Reviewing a nanobody interface with YhcF

The site on YhcF, a GntR-family transcriptional regulator from Bacillota, mixes hydrophobic side chains with acids, lysines and asparagines across helices and a loop. A binder has to cover the greasy parts while giving the polar groups partners to replace water. All structures and binding changes here are computed predictions, and none is an experimental observation.

Target sequence: MIFNDNLPIYIQIMNLIKKRIVIGELKEGDKLPSVRELSTELKVNPNTIQRSYQELEREELVFTQRGMGTFVVENKEIIKDLKKNMASNIVKSFITDMKSLGFNPLEIIELINDSVKEVK

Starting nanobody: QVQLQESGGGLVQPGGSLRLSCAASGRTAGIESMSWFRQAPGKEREFVAVAIWSGNRTFYADSVQGRFTVSRDDAKNTVYLQMNSLKPEDTAVYYCAIEIQIGLFNYESYWGQGTQVTVSA

The predicted pose of the binder on its target:
């Protein structure tokens, strides 16, 4: 993983974990990599990984069981809200680009309707 | 294609306050974060604060926790840094940085040119 210099590394690691949850690589109840394992994988100080996991727990996306590790919460509404938050910026960016191409709101909605079934 | 303009720097006495602004212009839809960093002479640039759009979270460096507050005005694409109880060690050039989401996991980053903050008697 390549880290940007415009965010603290621990925040970028939080985003990596959120990505894995959203795309289904980490499912509800799944165990996250241990602090040591992820530290080795990403070549990042274990304290930074631990900070990332603490912040994810504060956001109620994961929970820690002493002696057992850290796990994805089993709460469909929290996971749904995570997906909606991540999607919101993509939608705003898409709409901005479509308006730059000259589409009005109704044309954007029609384009989406026409395209939705083709993408799967 | 995003431009950042910081403002609000200046000279202030210890214990004083300043409010920095960072205004983003250009293609700004999809802002994920706006951050403040600072660089003192002879030192490496260090993180100060960040506002995260998804989940509406803020994070601070330990050295400024409780003294600095980051806030945002989405209508103006502007983030503010309220700096209270300023100390001489807060003297630095303050940089704004922005991360814009351009795909599900694709981002573009931009930096401002910085604004000087000087804390001295």
């Amino acid at each position: 993983m390549i880290f940007n210099d415009n965010l603290p590394i621990y925040i970028q690691i939080m985003n990596l974990i959120k990505k894995r949850i959203v795309i289904g690589e980490l499912k509800e109840g799944d165990k996250l990599p241990s602090v040591r394992e992820l530290s080795t994988e990403l070549k990042v100080n274990p304290n930074t990984i631990q900070r990332s996991y603490q912040e994810l727990e504060r956001e109620e996306l994961v929970f820690t069981q002493r002696g057992m590790g850290t796990f994805v919460v089993e709460n469909k509404e929290i996971i749904k809200d995570l997906k909606k938050n991540m999607a919101s910026n993509i939608v705003k960016s898409f709409i901005t680009d479509m308006k730059s191409l000259g589409f009005n709101p109704l044309e954007i909605i029609e384009l989406i309707n026409d395209s939705v079934k083709e993408v799967k | 294609q995003v431009q950042l303009q910081e403002s609000g720097g200046g000279l202030v006495q210890p214990g004083g306050s300043l409010r920095l602004s960072c205004a983003a212009s250009g293609r700004t839809a999809g802002i994920e974060s706006m951050s403040w960093f600072r660089q003192a002479p002879g030192k490496e640039r260090e993180f100060v604060a960040v506002a995260i759009w998804s989940g509406n979270r803020t994070f601070y460096a330990d050295s400024v926790q409780g003294r600095f507050t980051v806030s945002r005005d989405d209508a103006k694409n502007t983030v503010y840094l309220q700096m209270n109880s300023l100390k001489p060690e807060d003297t630095a050039v303050y940089y704004c940085a922005i991360e814009i989401q351009i795909g599900l996991f694709n981002y573009e980053s931009y930096w401002g040119q910085g604004t000087q903050v000087t804390v001295s008697a």

Numbering runs sequentially along each chain, with no antibody scheme. Each variant edits the working design, the best nanobody so far.

A29→G removes a CDR1 methyl group that rests on the target's T96. Predicted binding improves, and this becomes the working design. Glycine only grazes target K92, S93 and T96, while binder R27 now lies against T96, so the smaller residue may let that arginine settle closer.

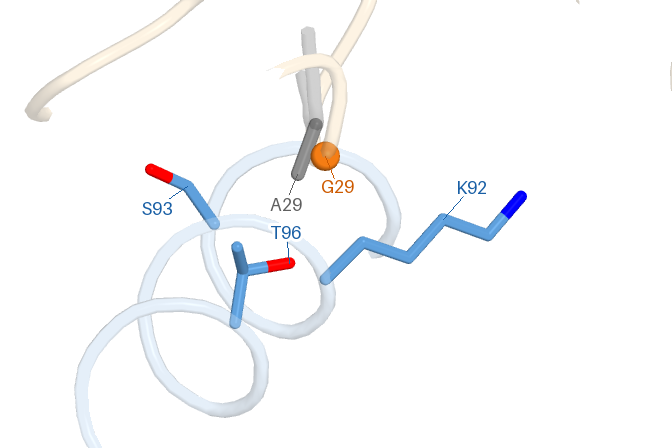
A29→G beside target K92, S93 and T96, with the old side chain gray, the new one orange and target residues blue. Each close-up shows one of several predicted models, with close polar atoms joined by dashes; a bond that most other predictions lack is treated as absent in the text.

Q101→W replaces a CDR3 glutamine that sits against target N89 and I90 and makes a backbone hydrogen bond to S93. It is expected to fall behind the working design. Tryptophan keeps the same contacts, so they do not explain the loss.

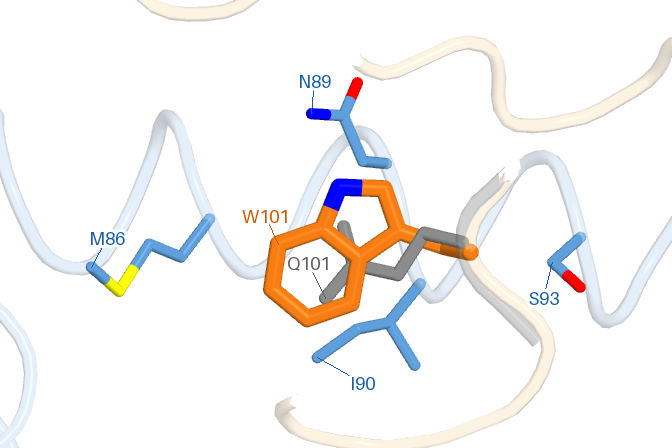
Q101→W with target M86, N89, I90 and S93.

E32→D shortens a CDR1 acid that hydrogen-bonds to target N89. The model suggests much lower affinity. Aspartate hardly reaches N89 and the bond disappears. Since the charge is unchanged, length is probably what matters.

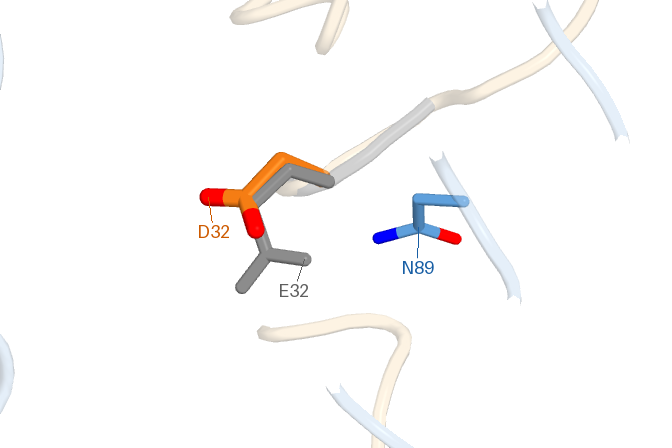
E32→D beside target N89.

S109→N exchanges a CDR3 serine that hydrogen-bonds to target N6. In the model, the binder is about as sticky as before. Asparagine makes the bond too, apparently an even trade, and the working design keeps serine.

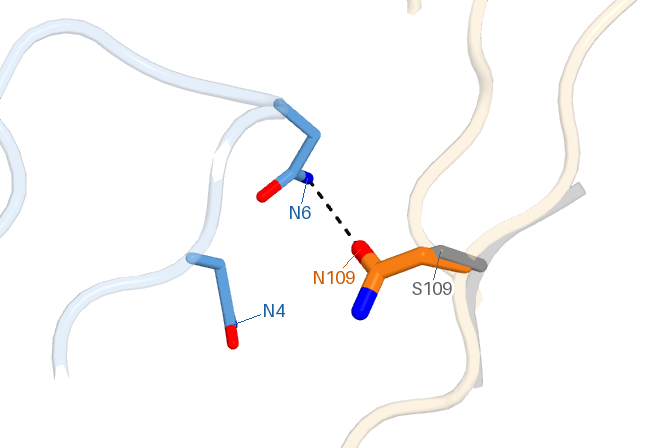
S109→N with target N4 and N6.

I102→E/G103→L/S109→D changes CDR3 residues that respectively brush target S93, brush I90 and hydrogen-bond to N6. Predicted binding worsens sharply. No reliable pose emerges, so contacts cannot say whether the added charges or the loss of a flexible glycine is responsible.

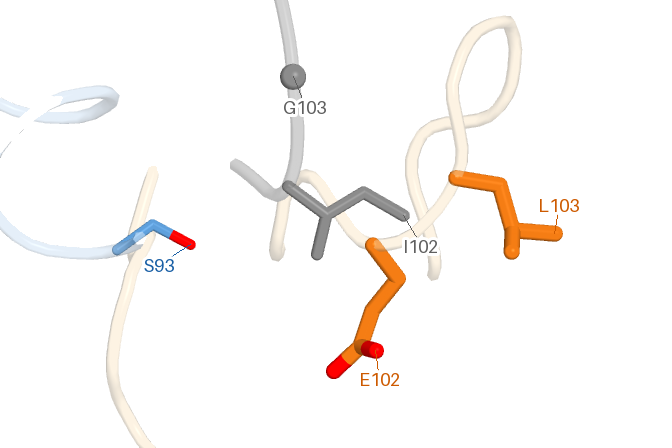
I102→E and G103→L near target S93, with the variant laid onto the earlier design's pose.

F59→M replaces a CDR2 ring nestled against target Y10, I11, M14 and E55. This variant is expected to trail the working design. Methionine keeps I11 and M14 but loses Y10 and E55, although binder F37 picks up target L7. A flexible chain seems to cover this patch less well than a broad ring.

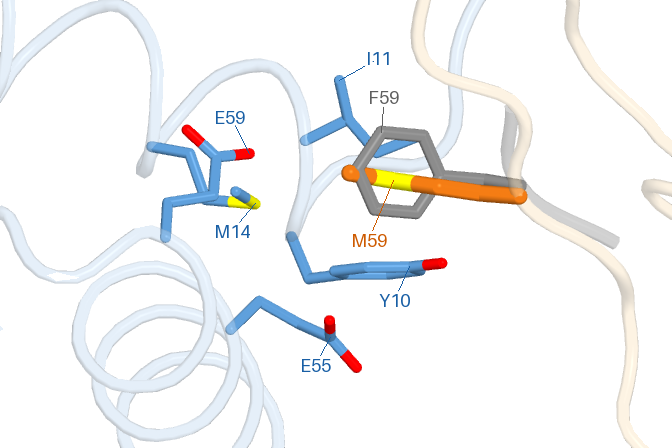
F59→M among target Y10, I11, M14, E55 and E59.

S54→K alters a CDR2 serine lying against target N85. The model suggests far weaker affinity and cannot place the binder with confidence. A long, charged side chain may fit poorly here, but there are no contacts to confirm it.

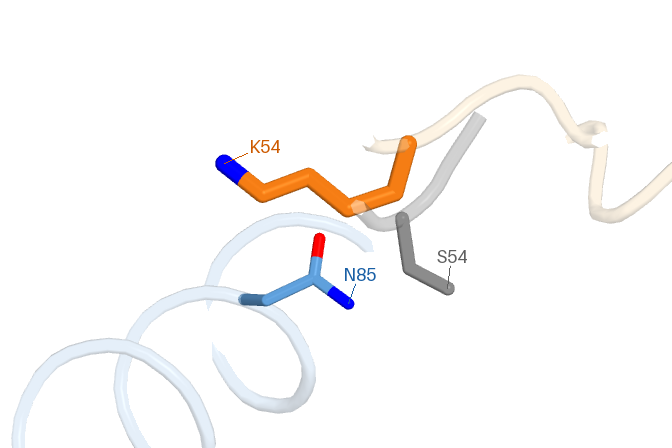
S54→K beside target N85.

G30→D/I52→L/R57→A changes a glycine skimming target N89, K92 and S93, an isoleucine just reaching I11, and an arginine salt-bridged to E59. The binder is modelled as much less sticky, with no dependable pose. Losing the salt bridge is a plausible cost, though the edits cannot be separated.

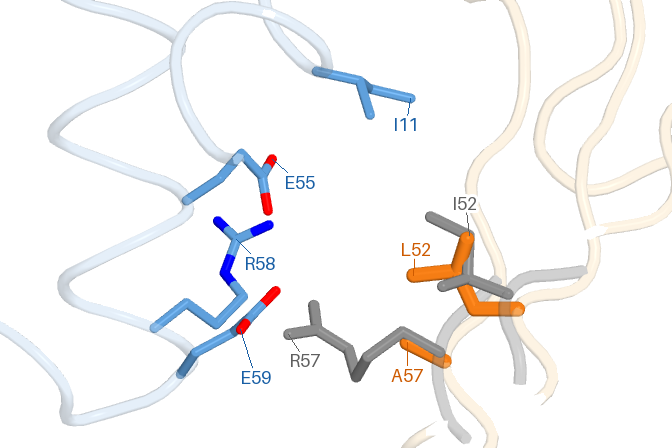
R57→A and I52→L near target I11, E55, R58 and E59, with the variant laid onto the earlier design's pose.

R27→I replaces the CDR1 arginine that hydrogen-bonds to the side chain and backbone of target S93, leans on T96 and pairs with D97. Computed binding drops steeply, and the pose is uncertain. Isoleucine's side chain can supply neither the charge nor the hydrogen bonds, which likely removes an anchor.

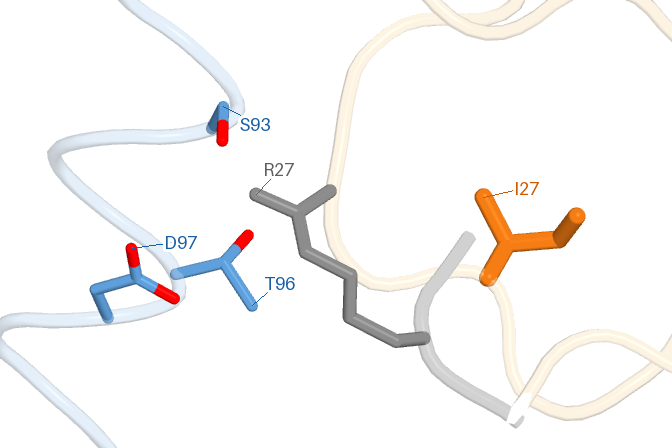
R27→I with target S93, T96 and D97.

F59→E puts an acid in place of the ring touching target Y10, I11, M14 and E55. It is expected to land far behind the working design. Glutamate still touches Y10 and I11, hydrogen-bonds to Y10 and forms a salt bridge with target R51, but it loses M14 and sits near the like charge of E55. Binder I52 gains target I11, while binder S54 leaves N85. Repulsion and lost hydrophobic cover probably outweigh the new polar bonds.

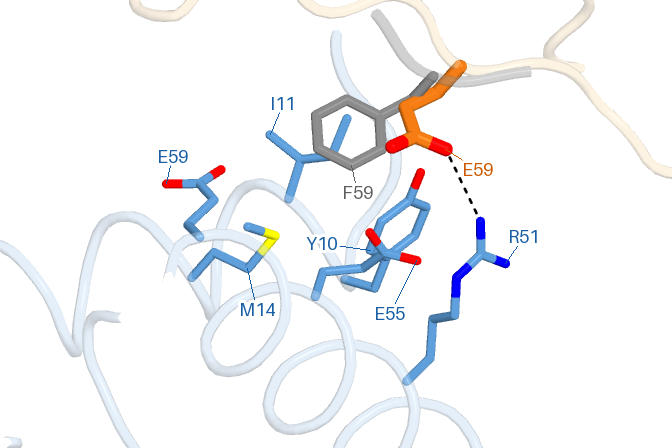
F59→E among target Y10, I11, M14, R51, E55 and E59.

Q101→F/G103→M/S109→T edits the glutamine on target N89, I90 and S93, the glycine near I90, and the serine bonded to N6. The model suggests much lower affinity and offers no trustworthy pose. Extra bulk in CDR3 may be to blame, but no single edit is isolated.

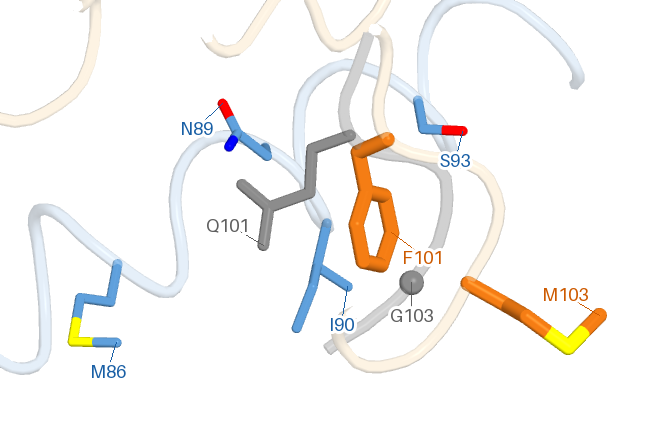
Q101→F and G103→M with target M86, N89, I90 and S93.

I31→N/S35→L/F59→V changes an isoleucine with a backbone hydrogen bond to target N89, a serine grazing N6, and the ring on the patch around I11. The binder is predicted to be far less sticky, and its placement is unresolved. Removing the ring would fit the other losses at position 59, although either CDR1 edit could contribute.

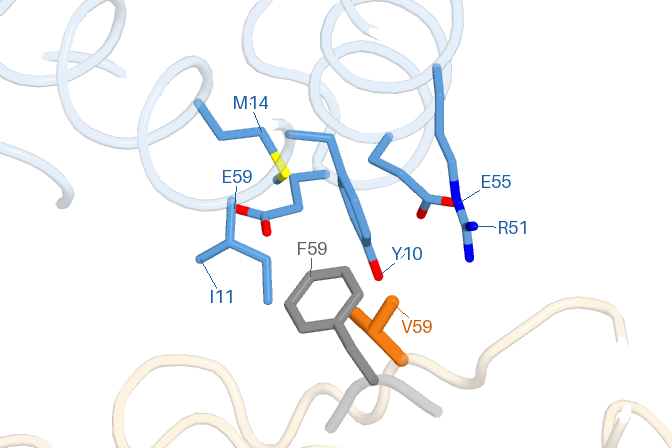
F59→V among target Y10, I11, M14, R51, E55 and E59.

G103→S/F105→W/S109→N edits the glycine near target I90, a phenylalanine against K19, I23 and M86, and the serine bonded to N6. Predicted binding improves, and all three edits join G29 in the working design. S103 still only brushes I90, W105 lies against target L16 and K19, and N109 both bonds to and rests on N6. Target K19 also gains a backbone hydrogen bond with binder L104, plus a hydrogen bond and close contact with binder Y107. This fuller grip on the lysine may explain the gain. S109→N was neutral alone, which points toward the other edits or the combination.

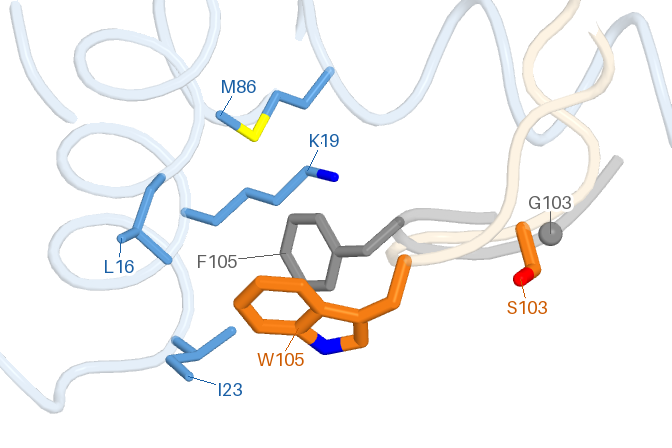
F105→W and G103→S with target L16, K19, I23 and M86.

G29→L/S54→G/N109→S changes the glycine skimming target K92, S93 and T96, the serine on N85, and the asparagine on N6. It is expected to fall well behind the new working design. Leucine meets K92, G54 has no stable partner, and S109 keeps only the hydrogen bond. Binder I31 loses its bond to N89, Y107 and R57 lose packing against K19 and E59, and R57 nears the like charge of target K18. These scattered costs seem to outweigh new contacts from binder W53 to N89 and binder E99 to N6.

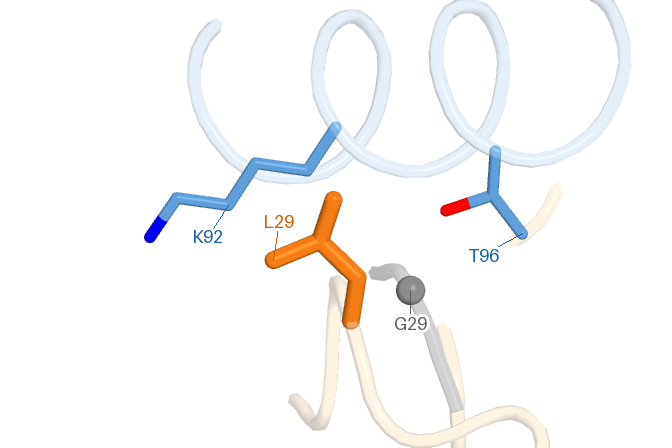
G29→L beside target K92 and T96.

V50→Y enlarges a CDR2 valine resting on target L7. The model suggests a large fall in affinity. Tyrosine finds no lasting contact, and binder I31, L104 and N109 lose their hydrogen bonds to target N89, K19 and N6, though W105 gains target I23. Such widespread changes suggest that the ring shifts the whole binder.

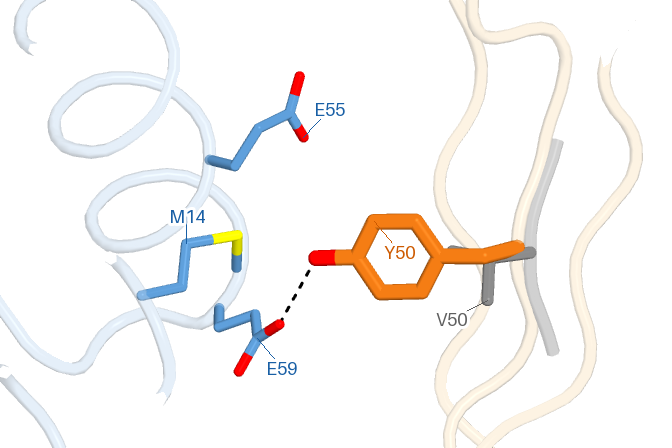
V50→Y with target M14, E55 and E59, the old binder laid onto the new pose.

R57→D/E99→L/N109→T changes the arginine now salt-bridged to target E55 and E59, a glutamate lightly touching N4, N6 and L7, and the asparagine on N6. The modelled binder becomes much less sticky. D57 faces the like charge of E59, L99 remains marginal, T109 touches N6 without a hydrogen bond, and binder Q101 leaves target I90. Charge reversal is a likely cost, though it is not tested alone.

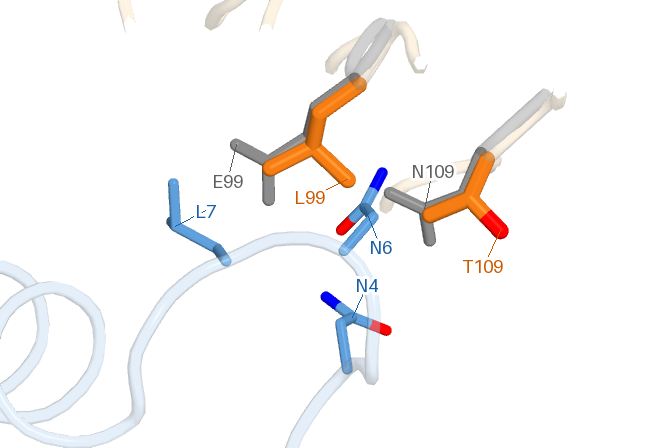
N109→T and E99→L with target N4, N6 and L7.

S54→Y puts a phenol in place of the serine against target N85. It is expected to come out behind the working design. Tyrosine keeps that contact and adds a hydrogen bond to N85, and binder W105 reaches target I23, so the contacts leave the decline unexplained.

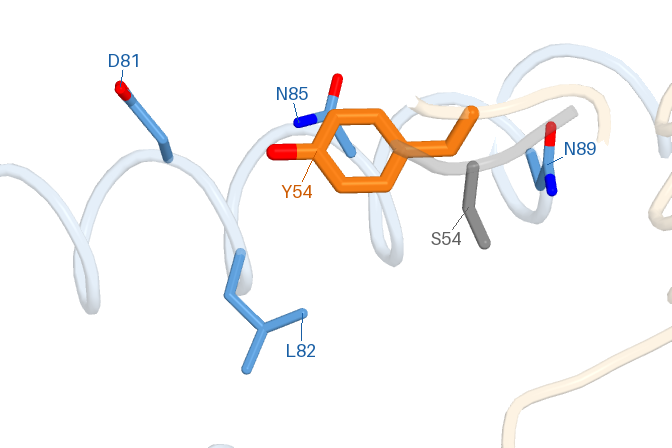
S54→Y with target D81, L82, N85 and N89.

The best design overall carries A29→G/G103→S/F105→W/S109→N. It is predicted to bind far better than the starting nanobody, and its interface is modelled with confidence.

Final nanobody: QVQLQESGGGLVQPGGSLRLSCAASGRTGGIESMSWFRQAPGKEREFVAVAIWSGNRTFYADSVQGRFTVSRDDAKNTVYLQMNSLKPEDTAVYYCAIEIQISLWNYENYWGQGTQVTVSA

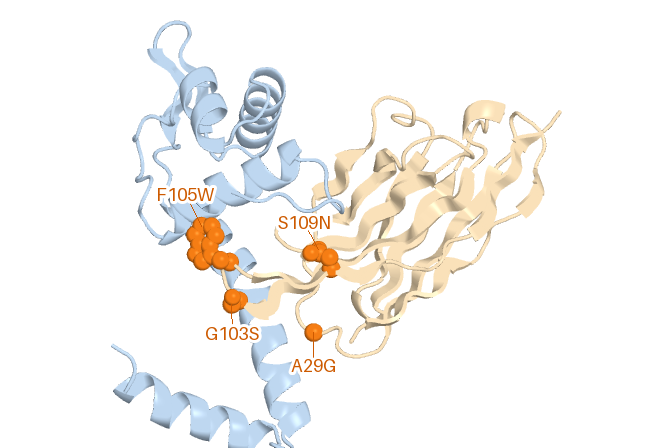
The whole final complex, with the target pale blue, the binder pale orange and side chains that differ from the start as orange spheres.

The predictions favor a binder that meets the target's acids with arginines, R27 at target D97 and R57 at E55 and E59. They favor aromatic rings at two places, F59 over target Y10, I11 and M14, and W105 against L16 and K19, where binder L104 and Y107 add hydrogen bonds. The tryptophan is supported only in company with S103 and N109. Along the target helix bearing N89, they prefer glycine at binder position 29, the reach of glutamate at 32 and glutamine at 101. The target's loop suits a compact V50 on L7 and a hydrogen-bonding serine or asparagine at 109 for N6, with framework F37, F47 and W111 covering N6 and P8.

The predictions argue against stripping out the arginines, placing acids beside target E55 and E59, or putting larger side chains at binder positions 50, 54 and 101, even when one offers an extra hydrogen bond.